Biochemist: An arginine at the very end of the target chain borders this site, beside strands rich in leucine. The target is the sulfurtransferase TusA from Variovorax, and the binder is a nanobody.

Target sequence: MSDPHAAFLPARPAPTADGVDDSHGPALRIDTRGMHCPQPMLRLRKAIARSAPGRLLVLAVDDPVAFESLADALPALPVQLLGSQRDGACRIYTLLRR

Starting nanobody: EVKLVESGGGLVQPGGSLRLSCAASGFTSPSELMGWYRQTPGKQRDLVADISTLGSIGYGDSVKGRFTISRDNTKNTVYLQMNSLKPEDTAVYYCARLDVEGLDKRRYWGQGTQVTVSS

Computed backbone of the complex, before any changes:
Amino acid sequence: MSDPHAAFLPARPAPTADGVDDSHGPALRIDTRGMHCPQPMLRLRKAIARSAPGRLLVLAVDDPVAFESLADALPALPVQLLGSQRDGACRIYTLLRR
Amino acid sequence: EVKLVESGGGLVQPGGSLRLSCAASGFTSPSELMGWYRQTPGKQRDLVADISTLGSIGYGDSVKGRFTISRDNTKNTVYLQMNSLKPEDTAVYYCARLDVEGLDKRRYWGQGTQVTVSS
């Protein structure tokens, strides 16, 4: 599986020693750039189903139709929206699996 | 030195109320998520409530409708209003902060504050 978007969230150095690294596993990347509705939502739901509570999910979307449908759907999913950011035409959603 | 300082715990009768506070100090940026977990002896810490910087809130099922979380980002402080307390709410309550940067996350815990609900 090619990952032409690997750089959109590069790994960062570990934080200082004062906090505890999360034991819930590594962040799950859900890259849907180039996909159209309903694919971004379907991929998110699949990732949620295979994720345990506490796992970080990072979703990349560049379909403008999907932006509103995600905003409508997220409150009903077992995730907490921590934030979103723009990267060109792409939005990157950071979610915490519940 | 970063730390989370809880306050507001204590002994209360069933049906009573308590308000917990957690002040974060020494952090260089606002957290992505702050909240409260509770733990009874021999069990894992259970989520009570959390609130993101965007104001998105989650509650544990057993506290929905009775507890309210709120946040003051200008003071880096999170509050938990606990109403209609039950003996089952007896636990040590821990403030928790989750920092996220890209794919990396780090969780910080306070030392805990005891809440005891007893007649």

Numbering runs sequentially along each chain, with no antibody scheme. How do the two meet?

Structural biologist: All the structures and effects here are computed predictions, untested by experiment. In the nanobody's CDR2, Asp50 forms a salt bridge with that arginine, Arg98, while Ser52, Leu54 and Ser56 lie along the target strand from Gln80 to Gly83. Leu33 of CDR1 rests on target Leu82. CDR3 covers target Ala27, Arg29, Leu56 and Val58 and reaches the loop carrying Asp18 and Gly19.

Biochemist: What does swapping the nanobody's Arg107 to Tyr do?

Structural biologist: Predicted affinity is lower than for the start. This CDR3 arginine only grazes target Gly19 and Val20, and the tyrosine design cannot be placed reliably, so contacts don't explain the loss. A positive charge may suit that aspartate-rich target loop.

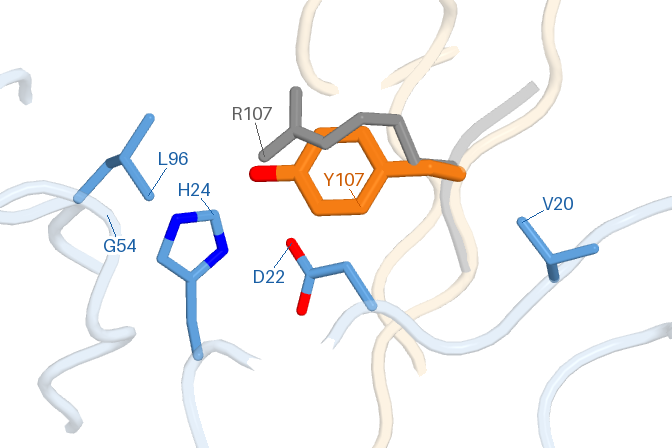
Arg107 to Tyr, with the old side chain gray, the new one orange, and target residues including Val20, Asp22 and His24 blue. Only one of the repeated predictions is pictured each time, with dashes for its possible hydrogen bonds; the text counts only contacts that most of the models share.

Biochemist: And Leu103 to Gly with Arg106 to Lys, both in CDR3?

Structural biologist: That design is predicted to bind worse. In the start, Leu103 lies against target Ala27, Arg29 and Val58, and Arg106 against target Gly19. The new contacts are uncertain. Glycine removes a hydrophobic side chain and may loosen the loop, but the lysine could also contribute.

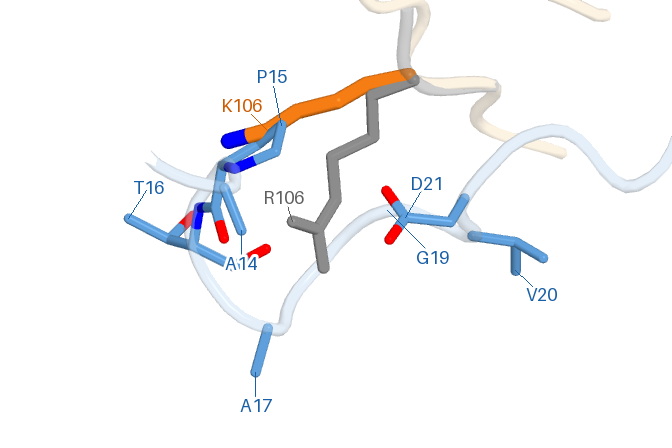
Arg106 to Lys, overlaid on the earlier pose near target Gly19, Val20 and Asp21.

Biochemist: What if Glu101 to Ser accompanies Arg107 to Tyr?

Structural biologist: It is a predicted loss against the start. Glu101 in CDR3 has no stable partner on the target, Arg107 makes only glancing contact, and no dependable arrangement emerges after the swaps. Removing the negative charge is not enough to offset the tyrosine.

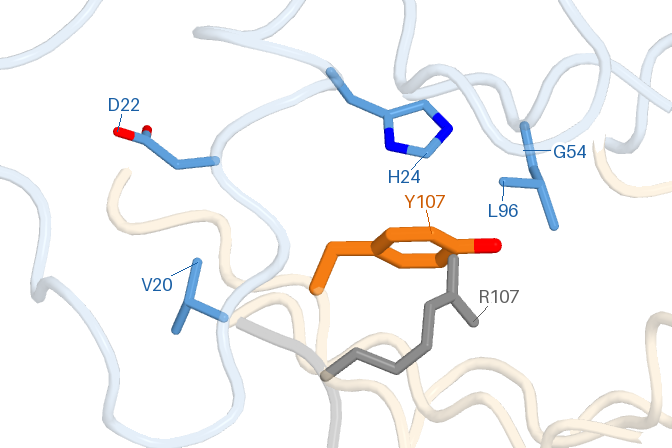
Arg107 to Tyr beside target Val20, Asp22, His24, Gly54 and Leu96.

Biochemist: In CDR2, how does Ser52 to Phe fare?

Structural biologist: It is predicted to destabilize the complex. The small serine sits directly against target Leu82. A phenyl ring could suit a leucine chemically, but there may be no room for it. That is an inference, since the design's position on the target is unresolved.

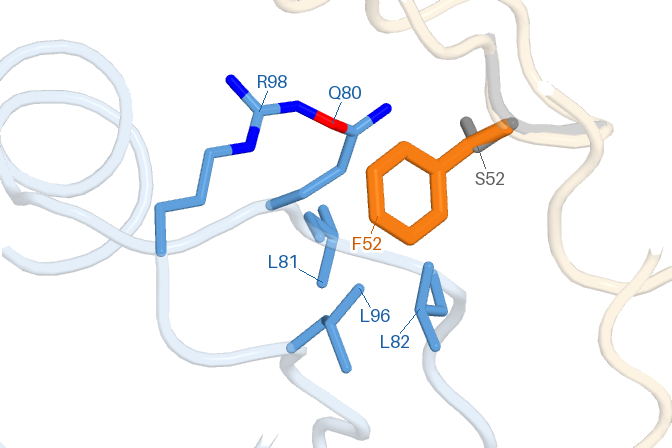
Ser52 to Phe, overlaid on the earlier pose near target Gln80, Leu81 and Leu82.

Biochemist: What about Leu103 to Gly together with Arg106 to Pro?

Structural biologist: The pair is predicted to bind worse than the start. It removes the side chains that meet target Ala27, Arg29, Val58 and Gly19, and where the altered loop settles is unclear. Glycine frees the backbone while proline restricts it, so either swap might reshape CDR3.

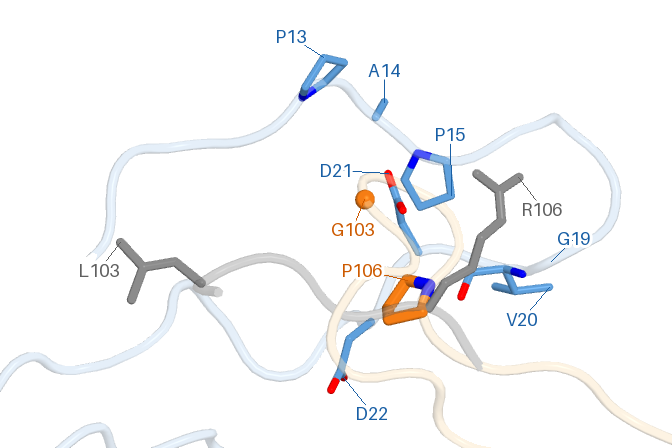
Leu103 to Gly and Arg106 to Pro, overlaid on the earlier pose near target Pro15, Gly19, Val20 and Asp21.

Biochemist: And Ser52 to Trp?

Structural biologist: Predicted affinity is again lower than for the start. The serine's fit against target Leu82 gives way to no trustworthy binding geometry. With both aromatics losing, I suspect this position needs to stay small.

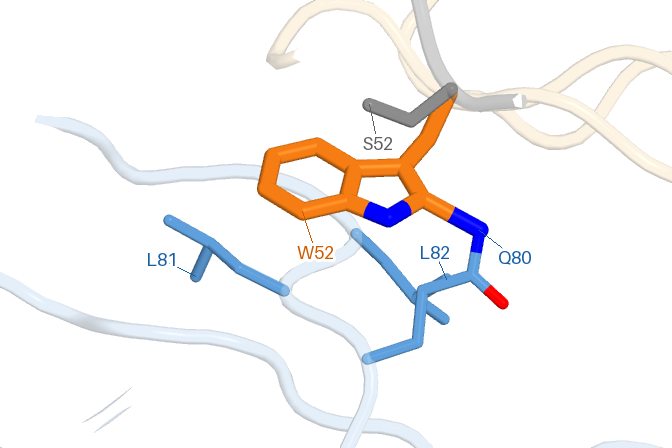
Ser52 to Trp beside target Gln80, Leu81 and Leu82.

Biochemist: How does Leu54 to Ala with Arg106 to Pro compare?

Structural biologist: It is a predicted loss, so the start remains the running best. Leu54 in CDR2 covers target Leu81 and Gly83, and Arg106 meets target Gly19, but their replacements cannot be located with confidence. Alanine offers less hydrophobic surface, and proline removes both a charge and a backbone hydrogen-bond donor. The two effects can't be separated.

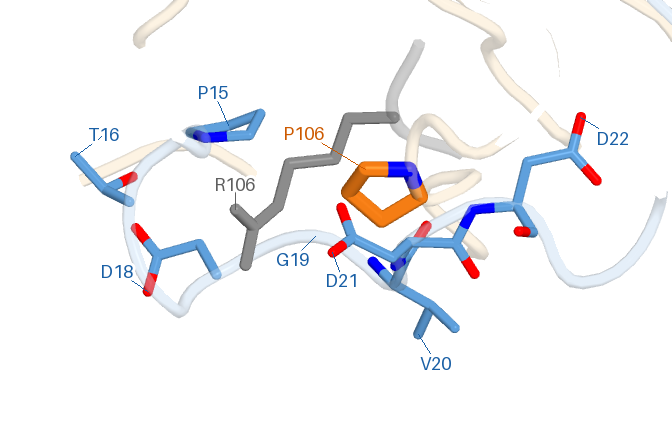
Arg106 to Pro, overlaid on the earlier pose near target Asp18, Gly19, Val20 and Asp21.

Biochemist: What happens with Leu54 to Val and Asp104 to Arg?

Structural biologist: Predicted affinity is higher, and this design becomes the running best. Asp104 in CDR3 has no lasting contact, whereas the arginine forms a salt bridge with target Asp21. Val54 still meets target Leu81 but no longer Gly83 in this model.

The nanobody also shifts. Its Lys105 gains hydrogen bonds with target Asp22 and Ser23, while its Ser56 and Leu103 lose their packing against target Gln80 and Val58, respectively. Reversing a negative charge beside an acidic loop is a plausible reason for the gain, though neither swap appears alone.

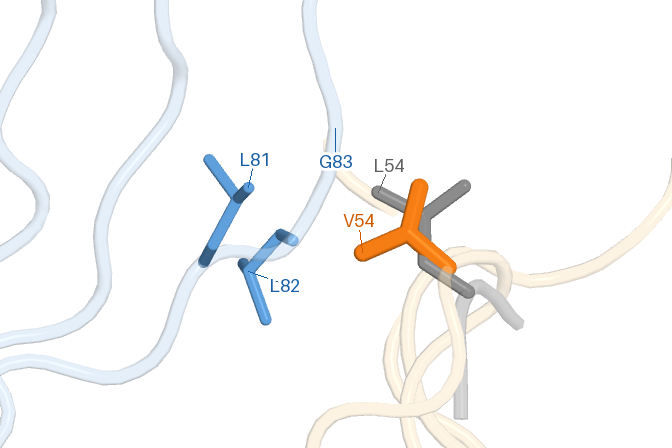
Leu54 to Val beside target Leu81, Leu82 and Gly83.

Biochemist: With those two carried forward, what does Ser31 to Ile do?

Structural biologist: It is predicted to stabilize the complex and joins the running best. The CDR1 serine has no consistent partner, but isoleucine reaches target Leu82, Gln85 and Thr94. It probably helps by burying more of that strand surface. Elsewhere, the nanobody's framework Val2 now meets target Asp18, and its Leu98 meets target Asp22.

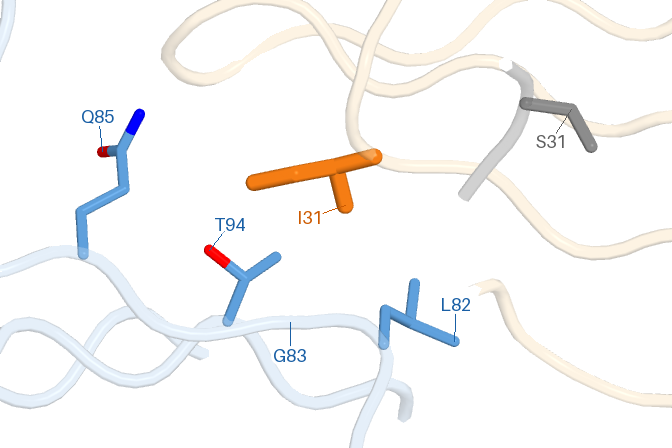
Ser31 to Ile, with the old binder overlaid on the new pose near target Leu82, Gly83, Gln85 and Thr94.

Biochemist: And Glu32 to Asn together with Gly58 to Tyr?

Structural biologist: That is a predicted gain, and both swaps enter the running best. Position 32 in CDR1 only brushes target Leu82 with either side chain. In CDR2, Gly58 hardly reaches target Gln80, whereas the tyrosine lies against target Arg98. Aromatic rings pair well with arginine, so the contacts point toward the tyrosine, but losing the glutamate's charge could matter too.

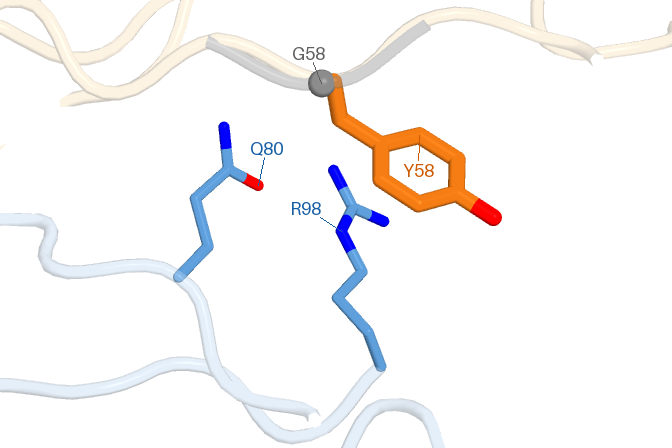
Gly58 to Tyr beside target Gln80 and Arg98.

Biochemist: In CDR3, what comes of Lys105 to Ala?

Structural biologist: Predicted affinity is about the same, and the running best keeps its lysine. That side chain forms a salt bridge with target Asp22, hydrogen-bonds to the backbones of Asp22 and Gly54, and lies against Leu56 and Leu96. Alanine retains only the bonds from its own backbone to target Asp22 and Ser23. So the backbone may be what matters here, however busy the side chain looks.

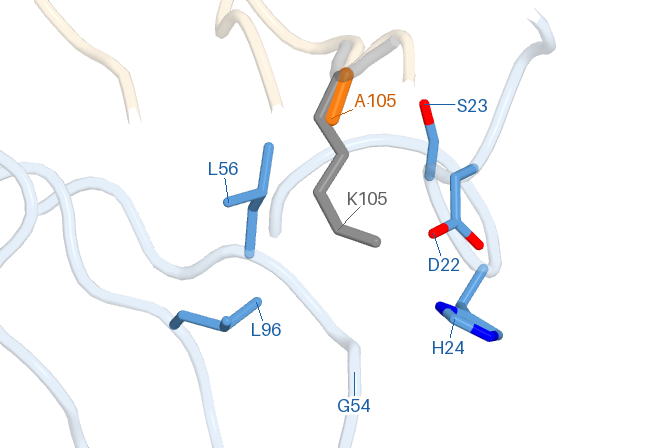
Lys105 to Ala beside target Asp22, Ser23, Gly54, Leu56 and Leu96.

Biochemist: What about Tyr58 to Phe?

Structural biologist: The design is predicted to bind about as well, and tyrosine stays. Either ring rests against target Arg98, which suggests that the hydroxyl adds little.

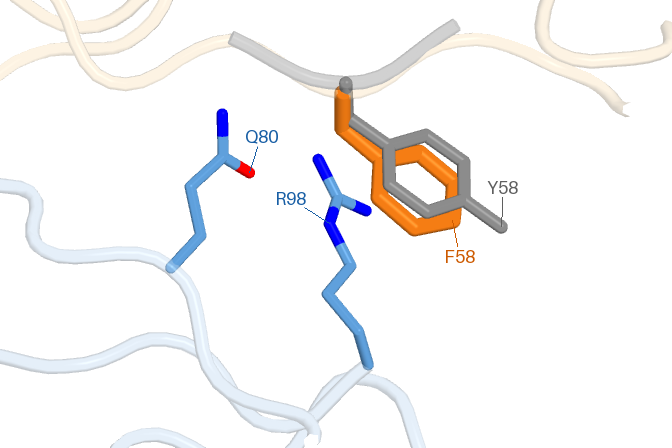
Tyr58 to Phe beside target Gln80 and Arg98.

Biochemist: How do Ser56 to Gly and Arg104 to Ile fare together?

Structural biologist: They are predicted to destabilize the complex relative to the running best, and neither is kept. Gly56 preserves the backbone hydrogen bond to target Gln80 but loses the serine's contact with Leu81. In the running best, Arg104 lies against target Ser23, without the earlier salt bridge, and isoleucine scarcely reaches that serine.

The nanobody's Leu33 gains contact with target Gln80, while its Leu103 loses a backbone hydrogen bond with target Ala27. Lost packing, a more flexible CDR2 or less positive charge near the acidic loop could each be responsible.

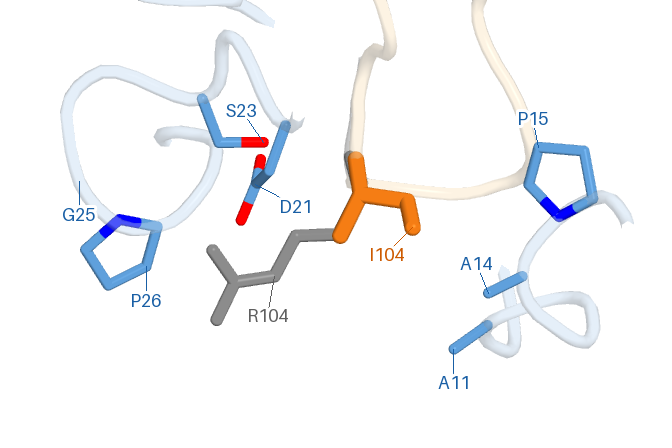
Arg104 to Ile beside target Asp21, Ser23, Gly25 and Pro26.

Biochemist: And Ser56 to Thr on its own?

Structural biologist: There is essentially no predicted change, so serine remains. Threonine keeps the backbone bond to target Gln80 and the contact with Leu81, and adds a hydrogen bond to the Leu81 backbone. That bond may merely replace one with water.

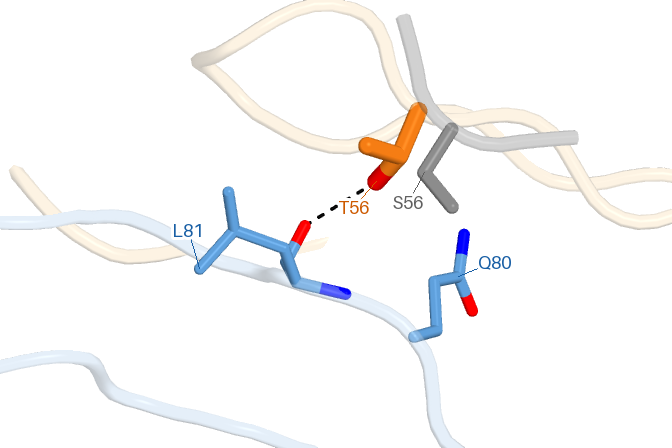
Ser56 to Thr beside target Gln80 and Leu81.

Biochemist: In CDR1, what does Leu33 to Glu do?

Structural biologist: Predicted affinity is lower, and leucine stays. Both side chains touch target Leu82, and glutamate adds a hydrogen bond to Gln80 and a salt bridge with Arg98. The contacts alone would suggest a gain. Perhaps stripping water from a charge beside a leucine costs more than those bonds return, especially as the nanobody's Asp50 already pairs with that arginine.

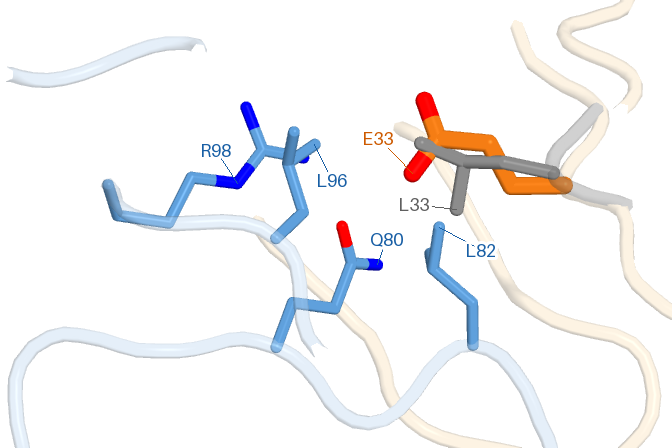
Leu33 to Glu beside target Gln80, Leu82, Leu96 and Arg98.

Biochemist: And Gly102 to Asn in CDR3?

Structural biologist: Predicted binding is roughly unchanged, and the running best stands. Glycine just skims target Ala11, and asparagine finds no regular partner. The nanobody's Val2 loses touch with target Asp18, and its Leu103 loses both its contact with target Leu9 and its backbone bond with Ala27. Those interactions may therefore be worth little.

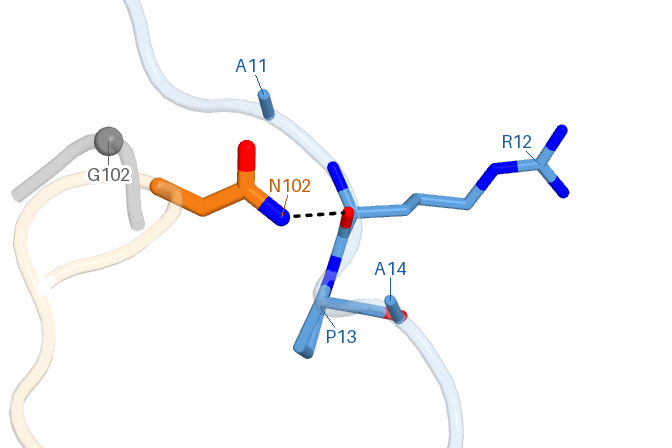
Gly102 to Asn beside target Ala11, Arg12, Pro13 and Ala14.

Biochemist: Which design ranks highest overall?

Structural biologist: The one combining Ser31 to Ile, Glu32 to Asn, Leu54 to Val, Gly58 to Tyr and Asp104 to Arg. It is predicted to bind far better than the start, and its interface is modelled with confidence.

Final nanobody: EVKLVESGGGLVQPGGSLRLSCAASGFTSPINLMGWYRQTPGKQRDLVADISTVGSIYYGDSVKGRFTISRDNTKNTVYLQMNSLKPEDTAVYYCARLDVEGLRKRRYWGQGTQVTVSS

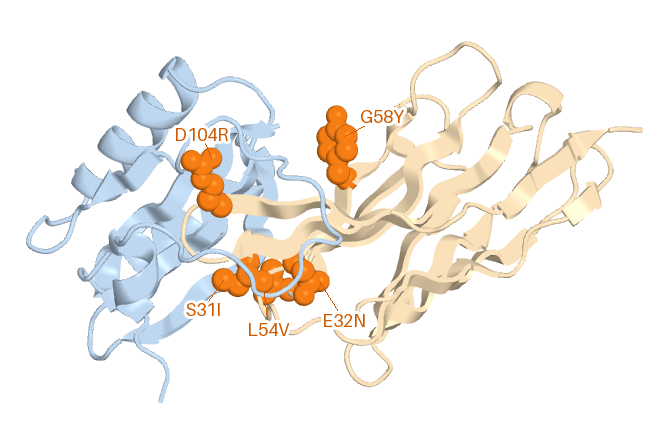
The whole final complex, with the target pale blue, the nanobody pale orange, and side chains that differ from the start as orange spheres.

Biochemist: So what does this target want from a binder?

Structural biologist: The predictions favor hydrophobic cover over target Leu81 and Leu82, supplied by the nanobody's Ile31, Leu33 and Val54, with a small serine at 52. Ile31 is the only swap with a predicted gain on its own. Target Arg98 is met by the nanobody's Asp50 and an aromatic ring at 58, either tyrosine or phenylalanine, while serine or threonine serves at 56.

In CDR3, they favor Val100 and Leu103 against the target's sheet and neighboring loops, and arginines at 104, 106 and 107 along the acidic stretch from target Asp18 to Asp22, although the evidence for 103, 104 and 106 comes from paired swaps. Position 105 seems to work mainly through its backbone. The predictions argue against bulky rings at 52, glutamate at 33, tyrosine at 107, and combinations that trade contacting side chains for glycine or proline.